The target was the LytTr DNA-binding domain-containing protein from Chitinophaga.

Target sequence: MKEGILIFTKNGIHEVVFYEEIIYITVQKHYILLKLTDGRSLPAKYSLKQIEKQLPPNIFFRTHRNYIVSLRCIKSVGADTIIVKGGDEILLTQEIRKSFFNLFTVIGSGENEGARDGISPPRDRISPPRALSSKPPQNPS

Starting nanobody, numbered sequentially along the chain: DVQLVESGGGLVQPGGSLRLSCAASESGNGKYIMAWYRQGPGEQRELVAVIDDDGDPFYADSVKGRFTISRDNAKNMVYLLMSNLRPEDTAVYYCNRNDGGPWGQGTQVTVSS

Here is the predicted structure of the unmutated complex.
Amino acid sequence: MKEGILIFTKNGIHEVVFYEEIIYITVQKHYILLKLTDGRSLPAKYSLKQIEKQLPPNIFFRTHRNYIVSLRCIKSVGADTIIVKGGDEILLTQEIRKSFFNLFTVIGSGENEGARDGISPPRDRISPPRALSSKPPQNPS
Amino acid sequence: DVQLVESGGGLVQPGGSLRLSCAASESGNGKYIMAWYRQGPGEQRELVAVIDDDGDPFYADSVKGRFTISRDNAKNMVYLLMSNLRPEDTAVYYCNRNDGGPWGQGTQVTVSS
């Protein structure tokens, strides 16, 4: 089982990023950007499609054409977004929403009409806050 | 032992320009990938630009076309030329080796509307 990502550099000082350090991965043109728990963002020349195939699917999940999230860094799930450690909002498409919920034990399903529930997942049927912070660090491409 | 010191910030009107400087305390900084970050009021620190050891730049979409990162390895300097500044560019700007090292004090840029 792999421990993380090794990014080769031209200067011979290669970068090691362990999976637990990654909050999410996004894309900007020809680069992926690794958003890390210590506040860094690491660009690497690679595609989101390629890295998705190499990442462990029990830890990382593609939520949008422009985002892969670490399941371990999720704080809450709203209508169209996921709020992660650090407060960033990650897009979650409606098409993928059901598959995403299947990764969790669900309590108080919001899928049932008329059901009053305990709370599950977060009580986010209220519209996402308009100002948690700006959208992810840059506009998706 | 290496210290990075940011300078060149200030108050500027929208549409104006500033050049930030990052001075390294030791020679040899040219072999490292260098980055500029910024942190606005109440926001998380975000990546602005990266320059690799070959001088090839990367820019965040929010600043592409307006900011230019460069380096002068002989002087152990990294620069960020900021043009066409907007109020949303208001932040403390930091340079870093992007290697997990400590952050400096940064330099304040304020763009008043």

No experiment stands behind these structures or binding outcomes; all are predictions.

The first design introduced Asp52Phe in the binder's CDR2, where aspartate had no stable target contact. The modeled complex suggested much tighter binding than at the start. Phe52 rested against target Tyr31 and Pro43, probably burying nonpolar surface that a carboxylate suited poorly. Binder Asp53 gained a hydrogen bond to the target Lys10 backbone, while binder Lys31 lost one to target Asn11. This design became the parent.

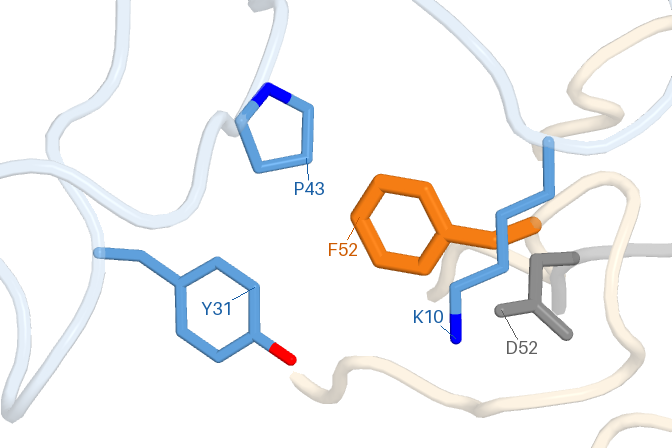
Asp52Phe, with the old side chain gray, the new one orange, and target Lys10, Tyr31 and Pro43 blue. Dashes in these pictures mark polar contacts in a single prediction; only those that persist from model to model count as bonds in the text.

Asp53Ala+Asp54Trp replaced two CDR2 acids: Asp53 hydrogen-bonded to the backbone of target Lys10 and Asn11, and Asp54 formed a salt bridge with that lysine. Predicted affinity worsened. Ala53 only grazed target Asn11, Trp54 lay against target Thr9 and Lys10, and binder Asp56 switched its salt bridge from target Lys45 to Lys10. The new packing apparently did not repay the lost polar bonds.

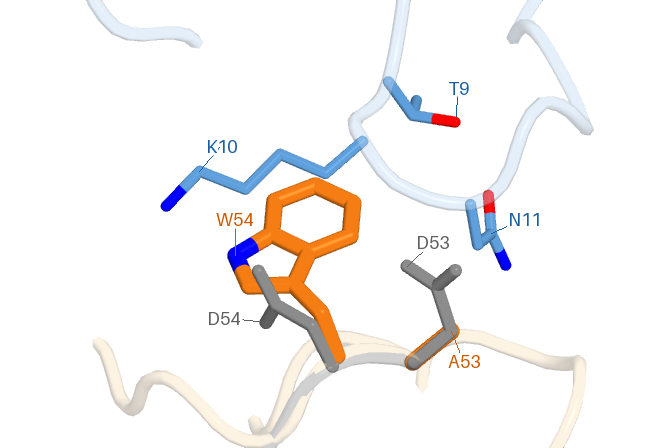
Asp53Ala+Asp54Trp near target Thr9, Lys10 and Asn11, with the old binder overlaid on the new pose.

Pro57Gly removed a CDR2 proline that brushed target Tyr31. Swapped into the parent, it did not appreciably alter predicted binding. Glycine made the same faint contact, suggesting that the ring contributed little.

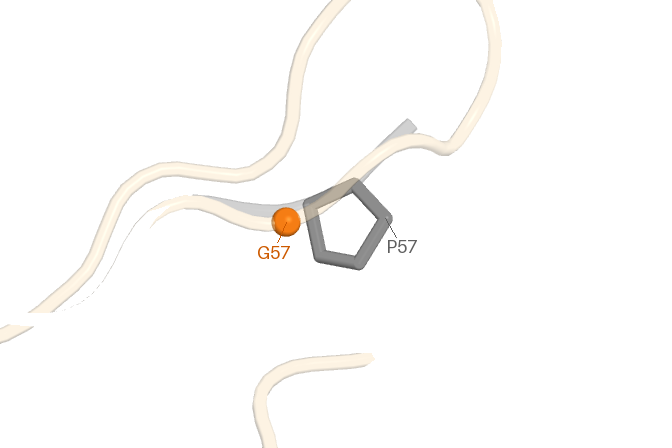
Pro57Gly, with no target residue close enough to draw.

Asp99Gln neutralized a CDR3 residue that just reached target Arg40. The computed binding call was essentially unchanged, and the parent stayed. Gln99 leaned on target Glu15 and made a backbone hydrogen bond to target Arg40, without evident benefit.

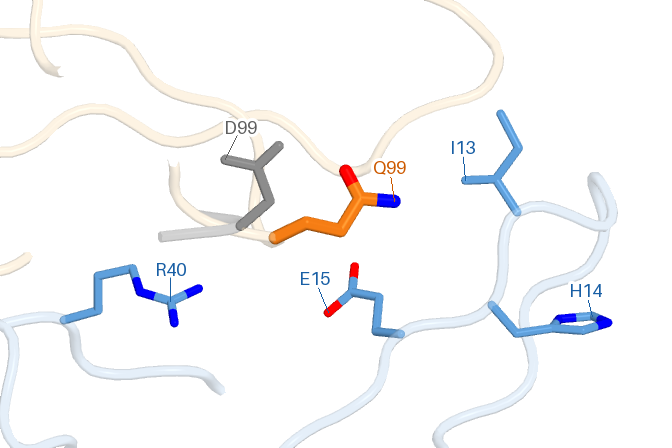
Asp99Gln beside target Ile13, His14, Glu15 and Arg40.

Phe58Asn replaced a CDR2 ring nestled among target Gln28, Tyr31, Leu33 and Pro43. The model suggested much looser binding. Asn58 retained only the Tyr31 contact, and binder Asp54 traded target Lys10 for Lys45. A small polar amide probably could not cover this largely hydrophobic patch.

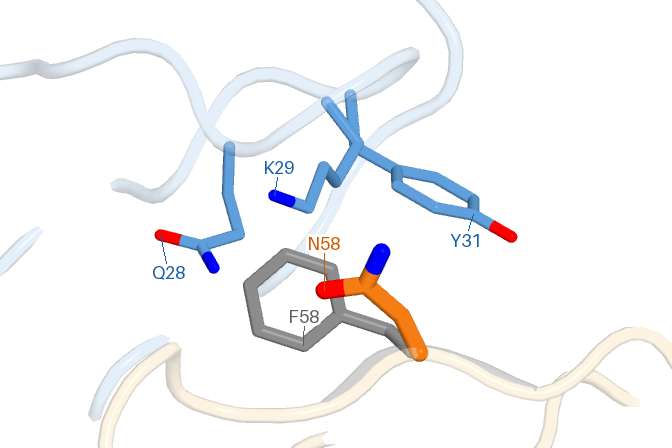
Phe58Asn near target Gln28, Lys29 and Tyr31, with the old binder overlaid on the new pose.

Asn29Leu changed a CDR1 residue with no persistent target contact. Predicted affinity improved, and the mutation joined the parent. Leu29 also lacked a stable contact, but binder Asn98 now touched and hydrogen-bonded to target Glu15. An indirect effect on loop shape was possible, though the contacts did not establish a cause.

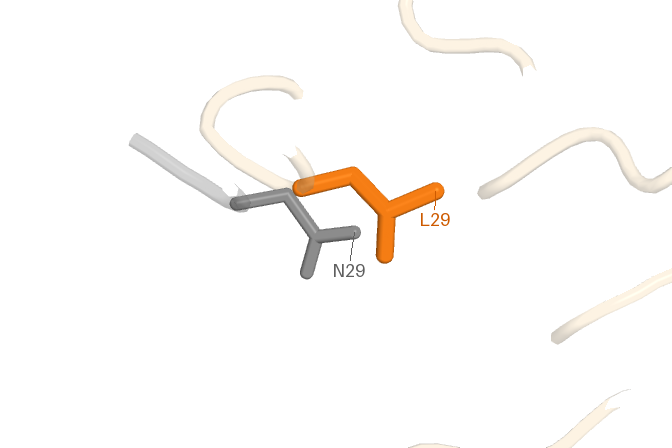
Asn29Leu, with no target residue within drawing distance.

Phe58Leu+Asn98Thr changed both the ring on the target's Tyr31 patch and a CDR3 asparagine that bonded to target Glu15 and, through its backbone, target Arg40. In the parent, the pair severely impaired predicted binding. The binder could not be placed reliably, so neither new contacts nor each mutation's share could be assigned.

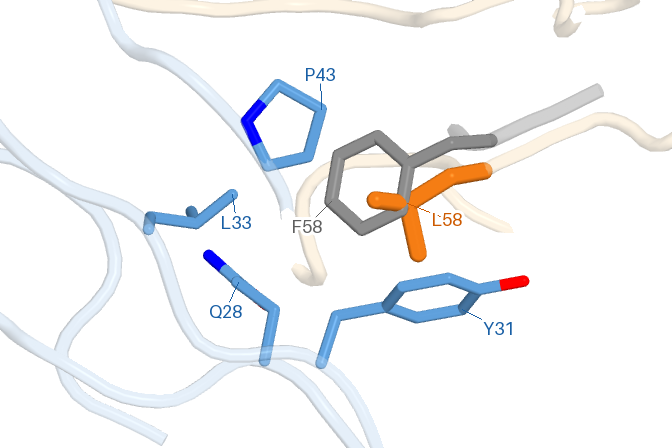
Phe58Leu among target Gln28, Tyr31, Leu33 and Pro43.

Asp99Glu lengthened a binder acid whose backbone hydrogen-bonded to target Arg40 in this parent. The predicted call was weaker binding. That bond survived, leaving no lost contact to explain the decline; the longer side chain may have carried its negative charge toward target Glu15.

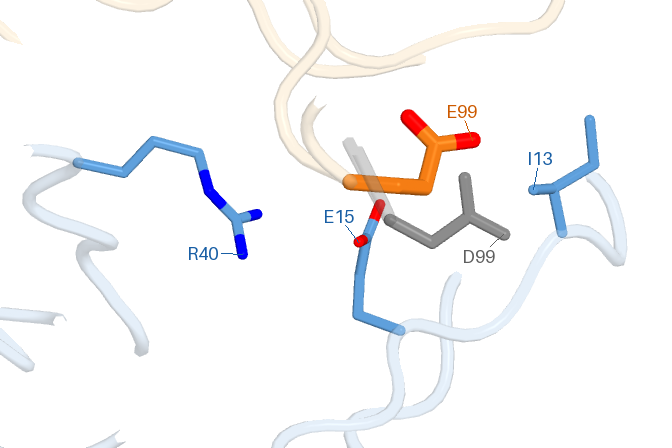
Asp99Glu beside target Ile13, Glu15 and Arg40.

Asn98Asp turned the binder amide that bonded to target Glu15 into an acid. Modeling suggested far looser binding and gave no dependable pose. Aspartate has nearly the same shape, but its charged side chain cannot donate a hydrogen bond and would plausibly repel that glutamate.

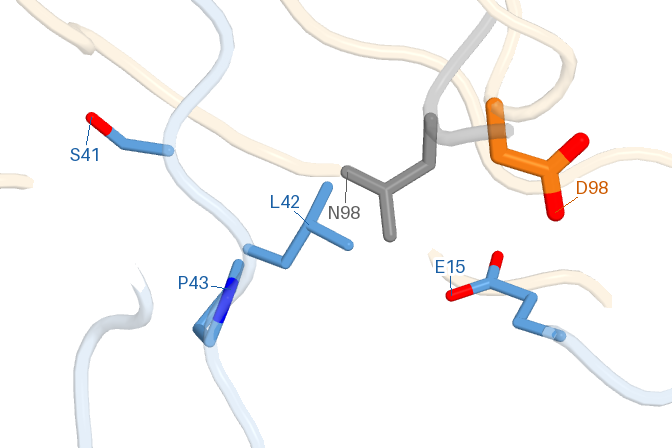
Asn98Asp overlaid on the earlier design's pose, near target Glu15, Ser41, Leu42 and Pro43.

Ile33Phe+Phe52Val altered a CDR1 residue skimming target Thr9 and Glu15, along with the ring on target Tyr31 and Pro43. Predicted affinity fell sharply. Phe33 settled against target Thr9, but Val52 held no stable contact, and binder Asn98 lost target Glu15. Removing the ring at 52 was a plausible cause, although valine was not tested alone.

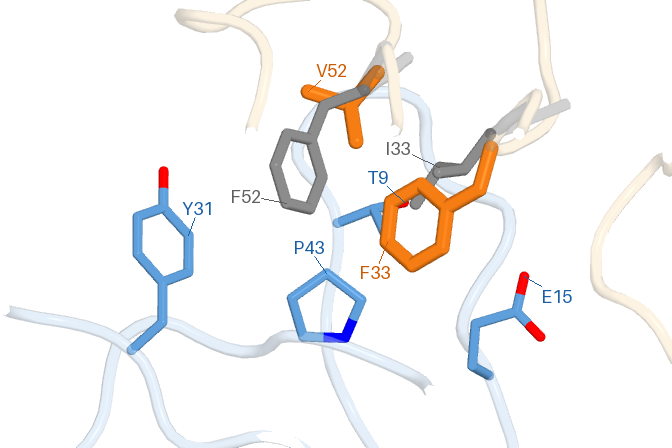
Ile33Phe+Phe52Val with target Thr9, Glu15, Tyr31 and Pro43.

Lys31Leu+Asp53Pro replaced a CDR1 lysine resting on target Ile13 and the aspartate bonded to the target Lys10 and Asn11 backbone. Together they left predicted binding about the same and were not kept. Leu31 still touched Ile13 and added a backbone-to-backbone hydrogen bond with it, while Pro53 fitted against target Thr9, Asn11 and Gly12. Binder Asn98 exchanged target Glu15 for the Ser41 backbone. The new contacts may have offset the lost bonds.

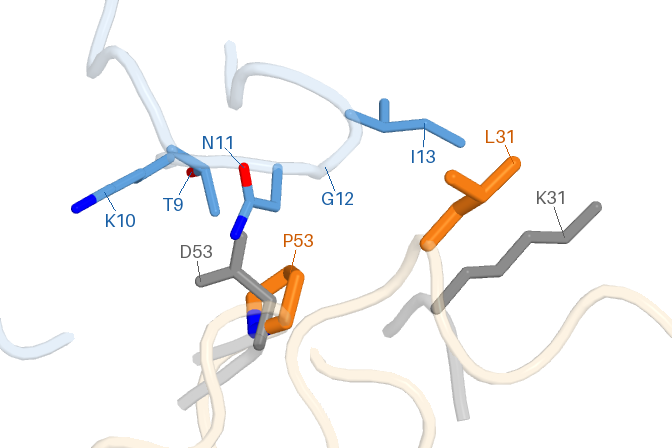
Lys31Leu+Asp53Pro along target residues Thr9 through Ile13.

Gly100Glu put an acid at a CDR3 position in slight contact with target Arg40. The computed call was much weaker binding than the parent's. Glu100 merely grazed the arginine and formed no salt bridge. The contacts did not explain the loss; the loop may have needed glycine's flexibility or small size.

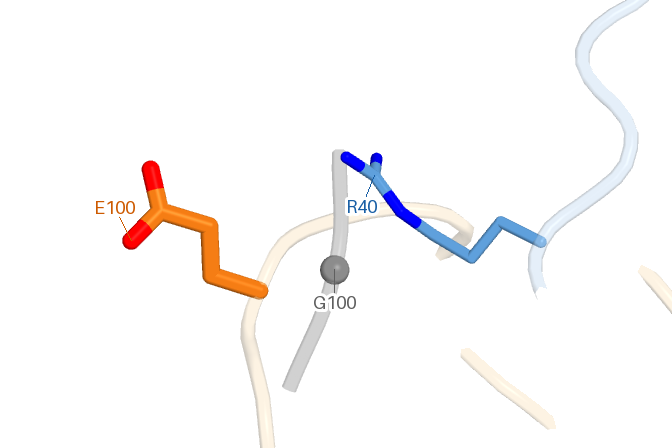
Gly100Glu beside target Arg40.

Val50Leu+Asp99Glu enlarged a CDR2 residue on target Pro43 and the acid whose backbone bonded to target Arg40. The modeled complex suggested much looser binding. Leu50 still met Pro43, but Glu99 sat near the like-charged target Glu15, and binder Asn98 lost its hold there. Repulsion probably contributed, while leucine's share remained unresolved.

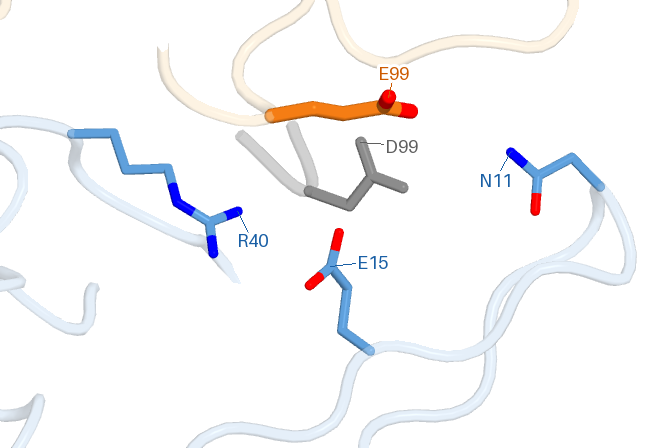
Asp99Glu with target Asn11, Glu15 and Arg40.

Arg97Tyr replaced a CDR3 arginine in marginal contact with target Arg40. Predicted affinity dropped steeply, and no reliable arrangement of the complex emerged. So faint a contact could hardly explain this; Arg97 may instead have supported its own loop.

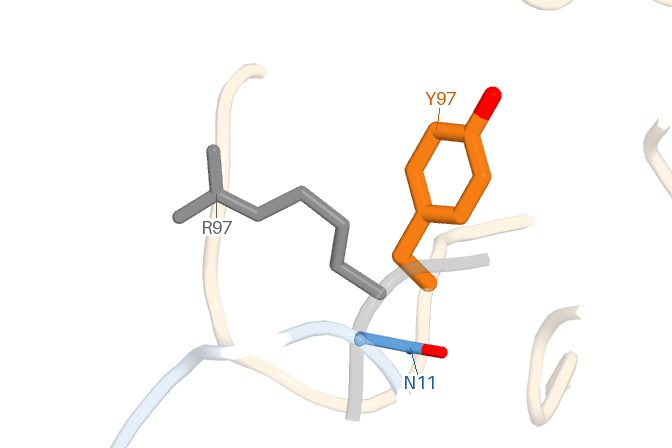
Arg97Tyr with target Asn11.

Tyr32Phe+Gly100Trp changed a CDR1 ring lying on target Ile13 and the glycine bordering target Arg40. Swapped into the parent, the pair greatly impaired predicted binding. Both contacts persisted, but binder Asn98 lost target Glu15. As with Gly100Glu, replacing glycine may have disturbed CDR3, although the missing tyrosine hydroxyl could also have mattered.

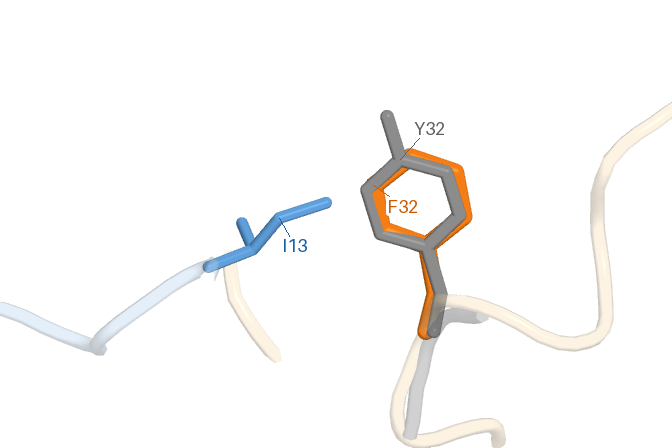
Tyr32Phe beside target Ile13, with the old binder overlaid on the new pose.

Asp56Glu+Asp99Gln changed the CDR2 acid paired with target Lys45 and the CDR3 acid whose backbone bonded to target Arg40. The predicted binding call improved, and this design became the parent. Both interactions remained, and Glu56 added a hydrogen bond to target Tyr31, probably through its longer reach. Asp99Gln alone had been neutral in an earlier parent, which pointed toward Glu56 without isolating it.

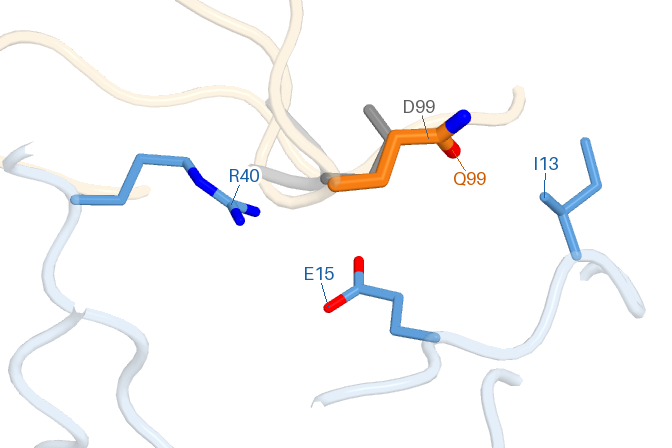
Asp99Gln with target Ile13, Glu15 and Arg40.

Lys31Ile+Gln99Glu replaced the binder lysine on target Ile13 and the glutamine whose backbone bonded to target Arg40. Predicted affinity worsened. Ile31 kept the packing and added a backbone hydrogen bond to target Asn11. Glu99 only brushed target Glu15 and Arg40, and binder Trp103 lost its contact with that arginine. This again fitted a penalty for glutamate at 99, though isoleucine's effect was not separated.

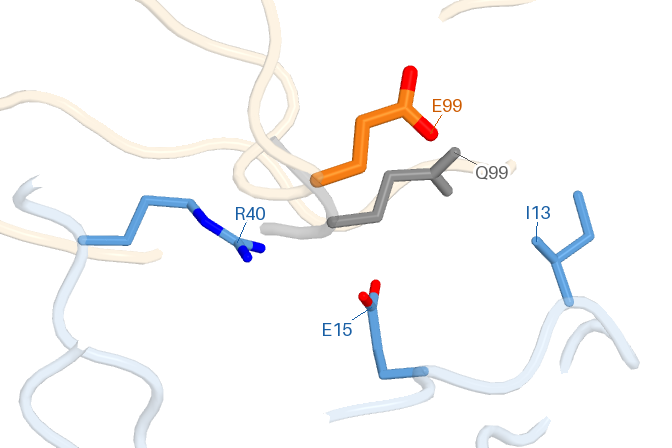
Gln99Glu with target Ile13, Glu15 and Arg40.

Gly101Ser added a small side chain at a CDR3 position without lasting target contact. The model suggested no real change in binding, and the parent stayed. Ser101 likewise found no stable partner, which probably explained the tolerance.

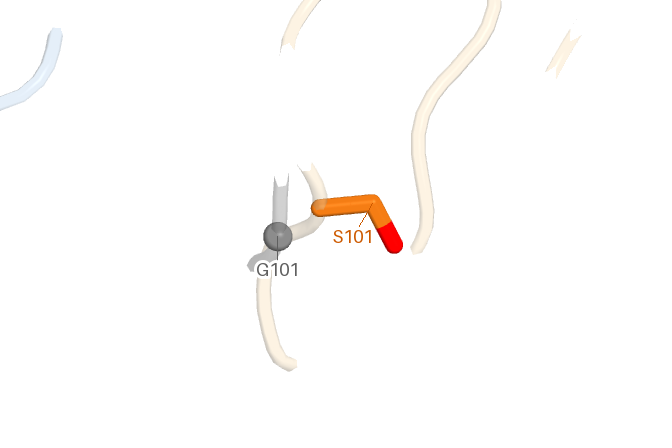
Gly101Ser, with no target residue near enough to show.

The best design overall carried Asn29Leu+Asp52Phe+Asp56Glu+Asp99Gln. It was predicted to bind far better than the starting nanobody, with a confidently modeled interface.

Final sequence: DVQLVESGGGLVQPGGSLRLSCAASESGLGKYIMAWYRQGPGEQRELVAVIFDDGEPFYADSVKGRFTISRDNAKNMVYLLMSNLRPEDTAVYYCNRNQGGPWGQGTQVTVSS

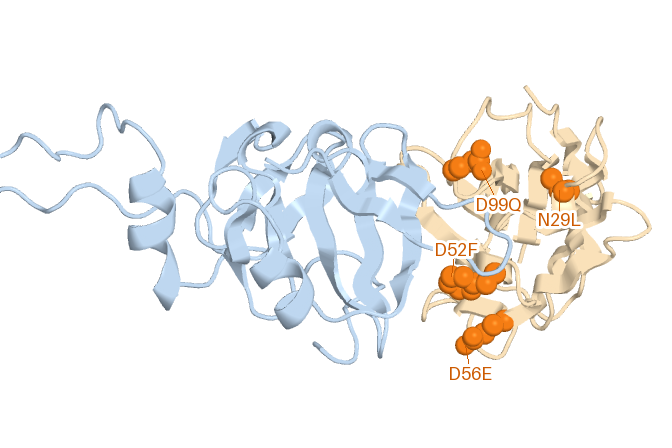
The final complex, with the target pale blue, the binder pale orange and side chains differing from the start as orange spheres.

The predictions favored, above all, aromatic cover for the target patch around Tyr31, Leu33 and Pro43, supplied by binder Phe52 and Phe58 with Val50 alongside. Every design that shrank either ring fared far worse. Acids suited the nearby lysines, with binder Asp54 meeting target Lys10 and binder Glu56 reaching target Lys45 and Tyr31. Leucine was preferred at binder position 29, apparently indirectly. Framework residues Tyr37, Leu47 and Trp103 lined target Arg40 and Ser41, but were never varied.

Near target Glu15 and Arg40, the predictions favored a CDR3 that kept Arg97, the neutral amide of Asn98 and the small Gly100, with glutamine or aspartate at 99. They argued against aspartate at 98 and glutamate at 99 or 100, despite the neighboring target arginine. Binder positions 57 and 101 tolerated the small residues tried, and 31 and 53 accepted leucine and proline together.